Interviewer: The target is a TetR/AcrR family transcriptional regulator from Gammaproteobacteria.

Target sequence: MANSIKFDRAEVISKAQQLFWQRGFNGTSMRDLLDAVNLRPGSLYASFGDKESVYHEALLHYAEKGQQAFASAQAQHQSALETLKQFVRSQVLGSQHEPSQVCMLVKTVAELSAEGSALAELAKTLLQNIEFAFKTLLEQAVAEGAALSAPPERLSRTLQAQIIGLKTYAQLKPEPAVLEAMVDDILAGIEKPPAVK

Starting nanobody, numbered sequentially along the chain: QVQLVESGGGLVQAGGSLRLSCAASGFTVSTAVTYWYRQAPGKEREWVAAIYADGGVTRYADSVKGRFTISRDNAKNTVYLQMNSLKPEDTAVYYCNVLRFTGLLGINEYWGQGTQVTVSA

Designer: All structures and binding effects here are computed, not measured.

Interviewer: What happens when the nanobody gets L99A and L104I, both in CDR3?

Designer: The pair is predicted to diminish binding. In the starting design, our baseline, L99 rests on the target's T125, while L104 fits against its F70, A133, T136 and L137. The mutant docks differently: A99 only grazes target Q74 and Q140, and I104 moves to target L60 and L126, with a backbone hydrogen bond to N129. Leaving that largely hydrophobic patch may be costly.

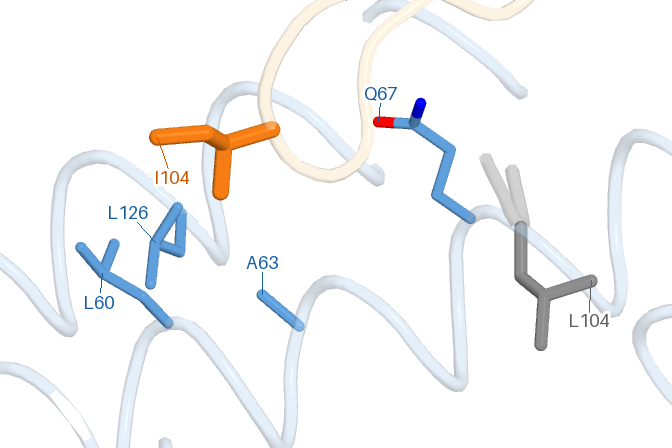
L104I near target L60, A63, Q67 and L126, with the old binder laid onto the new pose, the old side chain gray, the new one orange and target residues blue. Dashes in these pictures mark polar contacts in a single prediction; a bond that most other predictions lack is treated as absent in the text.

Interviewer: How about F101L with E109N, also in CDR3?

Designer: That design is predicted to bind far more weakly. Baseline F101 lies against target T125 and N129, and E109 hydrogen-bonds to target H56 while touching L60. Leucine gives up the broad ring, and asparagine loses both reach and charge. Either could matter, but the mutant has no reliable pose to inspect.

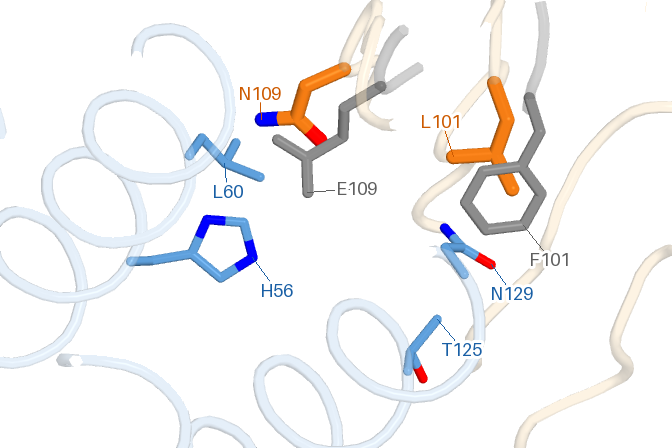
F101L and E109N with target H56, L60, T125 and N129.

Interviewer: And L104I combined with E109D?

Designer: Together they are predicted to impair binding severely. Isoleucine branches closer to the backbone than leucine, which may spoil the fit near target F70 and L137. Aspartate keeps the charge but could be too short to reach target H56. Both ideas are inferences, because the docking is uncertain.

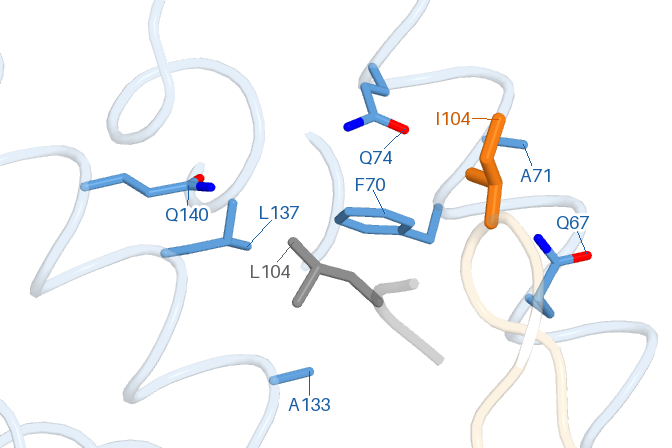
L104I near target F70, A133 and L137, with the variant laid onto the baseline pose.

Interviewer: What do L104M and L105Y do?

Designer: They are predicted to diminish binding sharply. The nanobody's L105 normally nestles among Q67, F70, F87, I130 and A133 on the target's helices. A bulky tyrosine with a polar tip may not fit there, while methionine makes the neighboring side chain longer and more flexible. No dependable pose emerges to test either explanation.

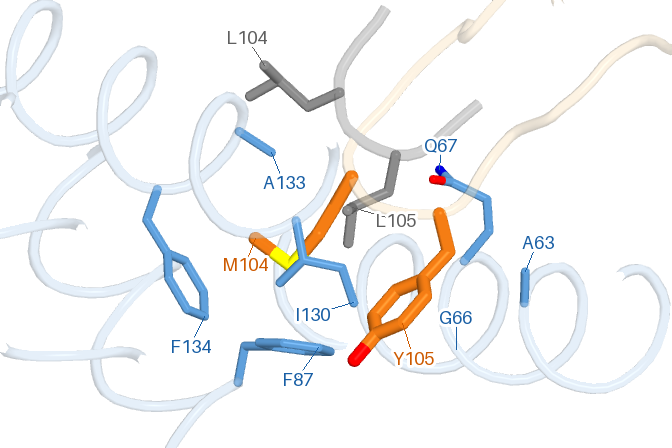
L105Y and L104M with target Q67, F87, I130, A133 and F134.

Interviewer: Suppose L104M comes with I107Y, further along CDR3?

Designer: This version is predicted to bind more weakly than the baseline. M104 contacts target F70, F87, A133 and F134, and its backbone hydrogen-bonds to Q67 and N129. Where I107 only brushed the surface, Y107 leans on target L60 and hydrogen-bonds to its backbone. But the nanobody's L105 loses F70, F87 and A133, picking up A63. Even with new hydrogen bonds from binder Y52 and G103, the gains apparently fail to repay that leucine's displacement.

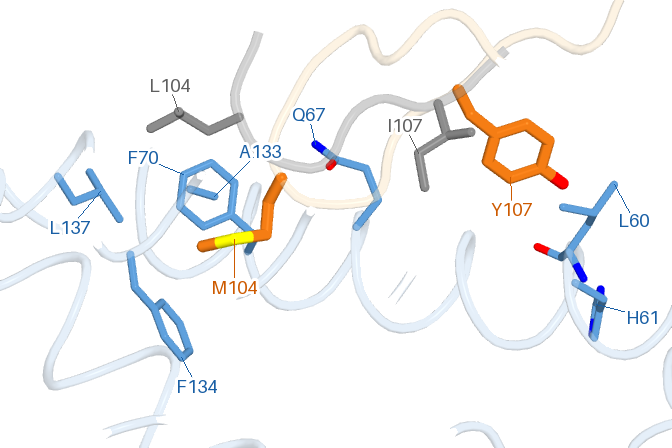
L104M and I107Y with target L60, Q67, F70, A133 and F134.

Interviewer: What about V33N alone, in CDR1?

Designer: It is predicted to impair binding. V33 sits against target T125, whose methyl group suits a small nonpolar partner. Asparagine is of similar size, but its amide needs hydrogen bonds that it may not find there. The new pose is unresolved, though with a lone mutation the effect clearly belongs to this position.

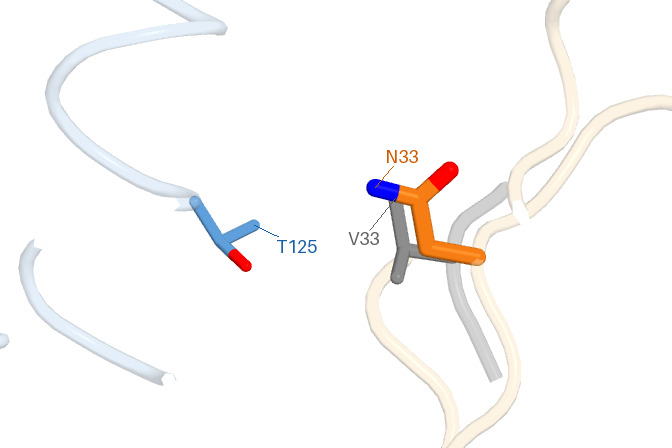
V33N beside target T125.

Interviewer: Back in CDR3, how do L104A and G106Y fare?

Designer: The nanobody is predicted to bind more weakly with them. Alanine removes most of the side chain that reached target F70, T136 and L137. G106 only skims target Q67 and N129, but glycine may let the loop turn in a way tyrosine cannot. The model can't place this mutant with confidence.

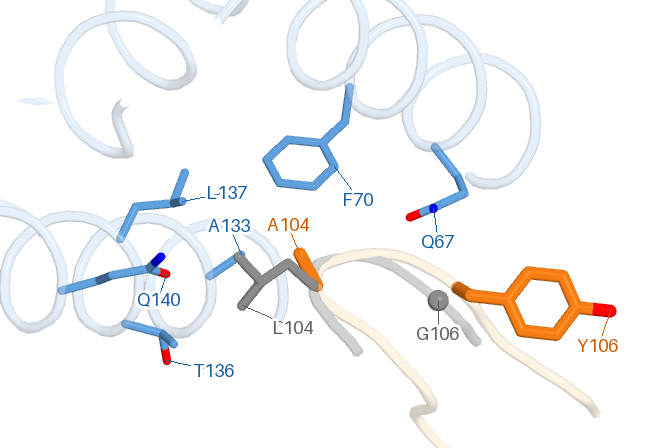
L104A and G106Y with target Q67, F70, A133, T136 and L137.

Interviewer: And L99I plus F101N?

Designer: That combination is predicted to impair binding greatly. Both original residues lie against target T125, and F101 also covers N129. Reshaping the leucine while trading the ring for a small amide plausibly weakens the packing on this helix, though there is no trustworthy pose to show it.

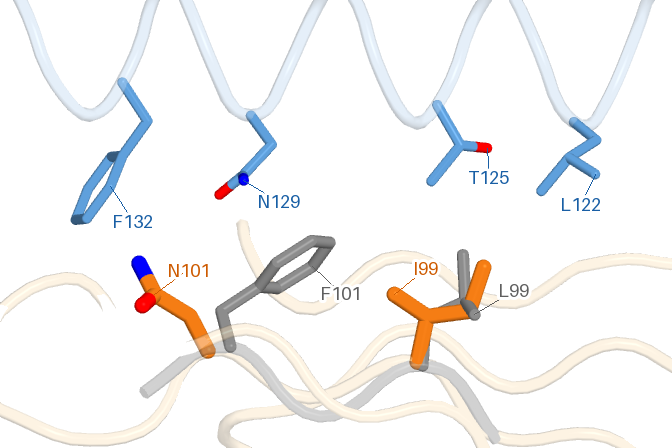
F101N and L99I near target L122, T125, N129 and F132, with the variant laid onto the baseline pose.

Interviewer: What comes of pairing V33E with L104V?

Designer: The result is predicted to bind much more weakly. Glutamate puts a charge where V33 met target T125, and valine shortens the reach toward target F70 and L137. The docking is unclear and the blame can't be divided, but the result agrees with V33N in suggesting that position 33 prefers a nonpolar side chain.

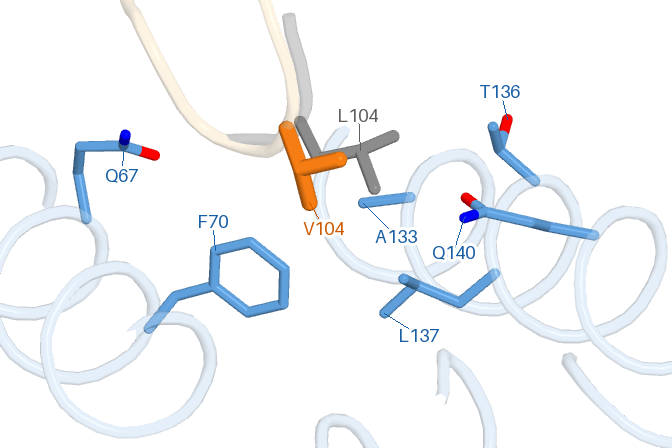
L104V with target F70, A133, T136 and L137.

Interviewer: How does the design with F101N and L105R do?

Designer: It is predicted to diminish binding drastically, and no convincing pose appears. The ring over target T125 and N129 is gone again. Arginine also brings a charge to the spot leucine held among target F70, F87 and I130, where shedding water would probably be expensive.

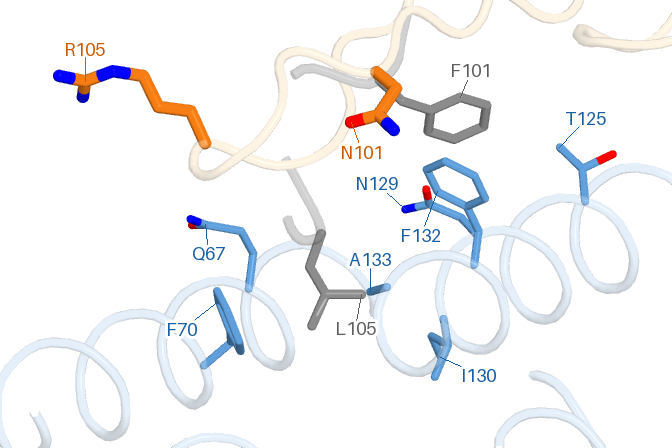
L105R and F101N near target F70, T125, N129 and I130, with the variant laid onto the baseline pose.

Interviewer: What about R59G in CDR2, along with I107R?

Designer: These mutations are predicted to impair binding heavily. The nanobody's R59 forms a salt bridge with target E121, despite lying near the positive K124, and glycine cannot replace it. At 107, a long charged side chain replaces one that lightly touched target A63, L126 and N129. Either change might hurt, and the mutant's placement is uncertain.

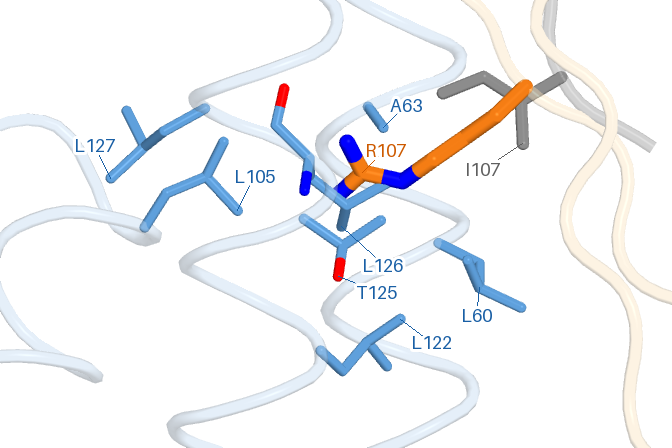
I107R near target L60, A63, L122 and L126, with the variant laid onto the baseline pose.

Interviewer: And R59S with F101W?

Designer: This design is predicted to bind far more weakly. Serine has neither the charge nor the length for the salt bridge to target E121. Tryptophan stays aromatic but may be too large against target T125 and N129. Without a credible pose or separate mutants, I can't say which matters more.

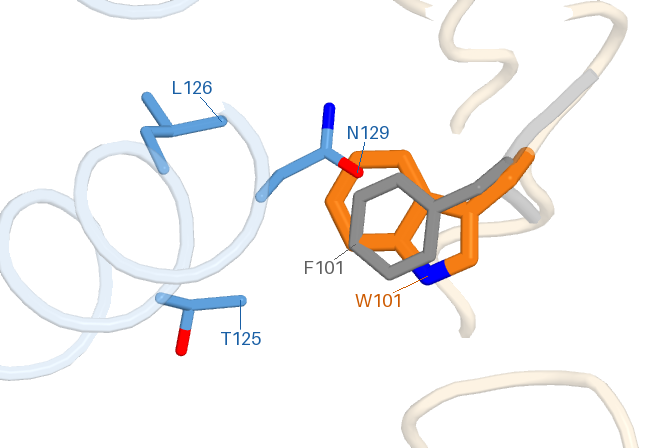
F101W with target T125, L126 and N129.

Interviewer: What is the effect of F101A and G106I?

Designer: They are predicted to diminish binding steeply. Alanine strips away the ring that covered target T125 and N129, while isoleucine adds bulk and stiffness where glycine passed close to target Q67. Both could unsettle CDR3, but the model finds no clear way to dock it.

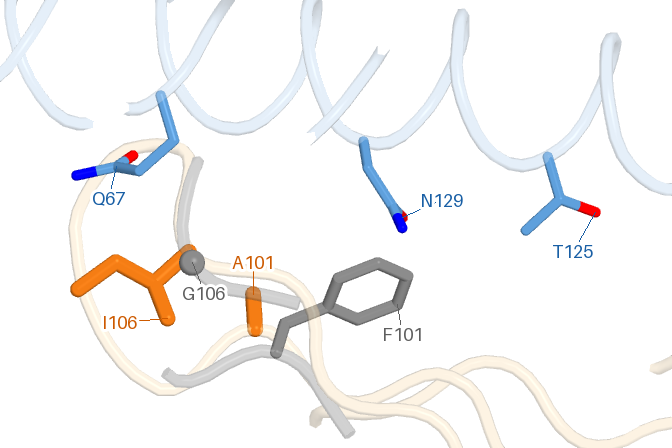
F101A and G106I with target Q67, T125 and N129.

Interviewer: How about Y52F in CDR2, together with L105I?

Designer: The pair is predicted to improve binding, so it becomes the new baseline. Y52 only grazed target E121, T125 and Q128, whereas F52 settles against T125, perhaps more easily without a hydroxyl to accommodate. I105 keeps target Q67, F87 and I130, loses F70 and A133, and gains G66 and a backbone hydrogen bond to Q67. It remains a leucine-sized hydrophobe, which seems to suit this site, but neither mutation can take sole credit.

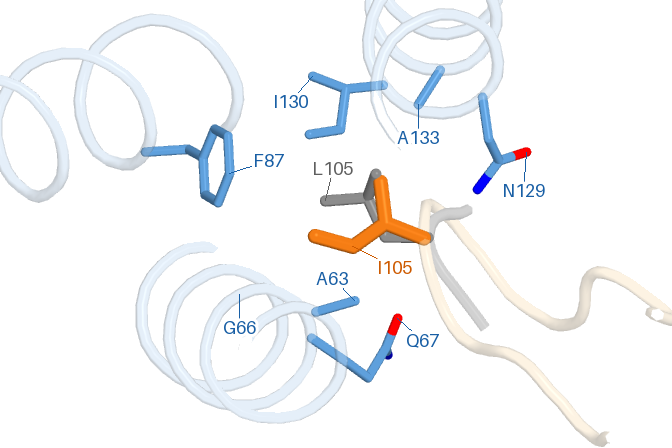
L105I with target G66, Q67, F87, I130 and A133.

Interviewer: What does A53P in CDR2 do on top of those?

Designer: It is predicted to boost binding greatly, and it joins the baseline. Neither alanine nor proline makes a lasting contact with the target here, so direct contacts don't explain the gain. Elsewhere, the nanobody's Y35 acquires a hydrogen bond to target E121. Proline restricts the backbone, so it may hold CDR2 in a shape that positions nearby residues better.

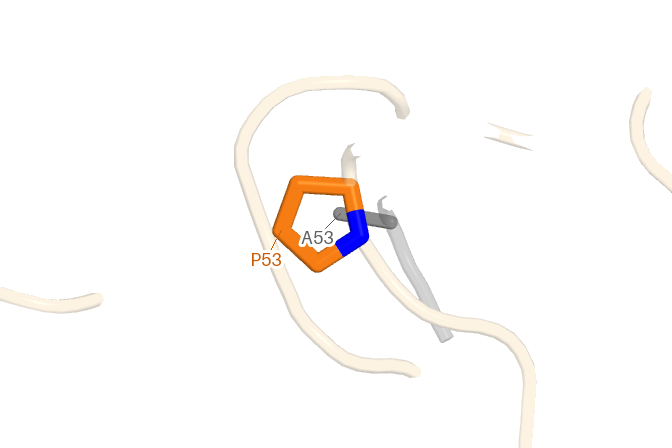
A53P, with no target residue close enough to be drawn.

Interviewer: And D54N in CDR2, with I105L restoring the leucine?

Designer: That design is predicted to bind more tightly, and both mutations are kept. D54 had no stable partner, while the neutral N54 lies against target Q128, possibly because an amide is easier to bury than a charge. By now I105 touches target F70. L105 keeps that contact, gains A133, and gives up G66 and the backbone bond to Q67.

The pose also shifts: binder F52 gains target A118 and E121, while binder Y35 moves to H56 and loses its hydrogen bonds to E121 and T125. With so much moving, the benefit can't be assigned to one mutation.

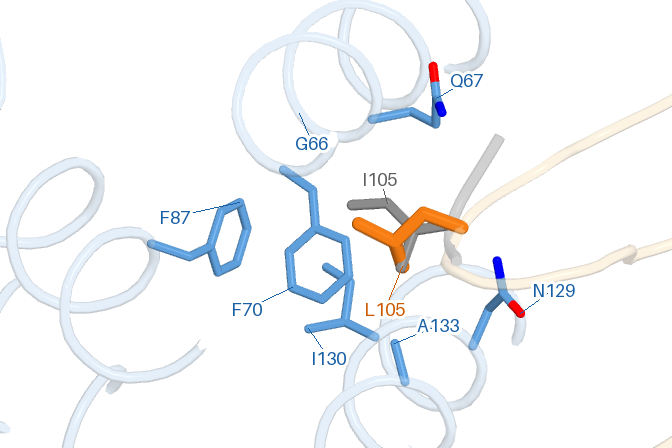
I105L with target Q67, F70, I130 and A133.

Interviewer: Which design is best overall?

Designer: That last one, which carries Y52F, A53P and D54N. It has a confidently modelled interface and is predicted to bind far more tightly than the start.

Final sequence: QVQLVESGGGLVQAGGSLRLSCAASGFTVSTAVTYWYRQAPGKEREWVAAIFPNGGVTRYADSVKGRFTISRDNAKNTVYLQMNSLKPEDTAVYYCNVLRFTGLLGINEYWGQGTQVTVSA

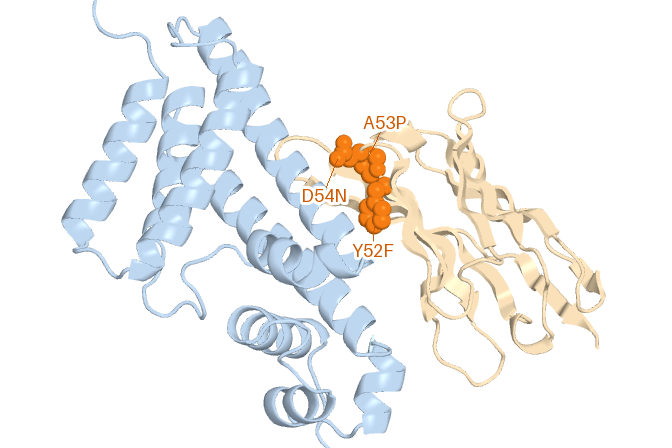
The whole final complex, with the target pale blue, the binder pale orange and side chains that differ from the start as orange spheres.

Interviewer: So what does this target want from a binder?

Designer: The predictions favor aliphatic side chains at the CDR3 tip: L104 against target F70, A133, T136 and L137, and leucine or isoleucine at 105 by target Q67 and I130. Along the helix bearing target T125, they favor nonpolar V33 and the ring of F101, with R59 supplying a salt bridge to target E121. In CDR2, they favor phenylalanine at 52, a neutral amide at 54 and, most clearly, proline at 53.

They disfavor polar residues at 33, bulky or charged ones at 105, large ones in place of G106, and replacing R59, F101, L104 or E109. Apart from V33N, those warnings come from paired mutations, mostly without a reliable pose, so they say more about the combinations than about any single residue.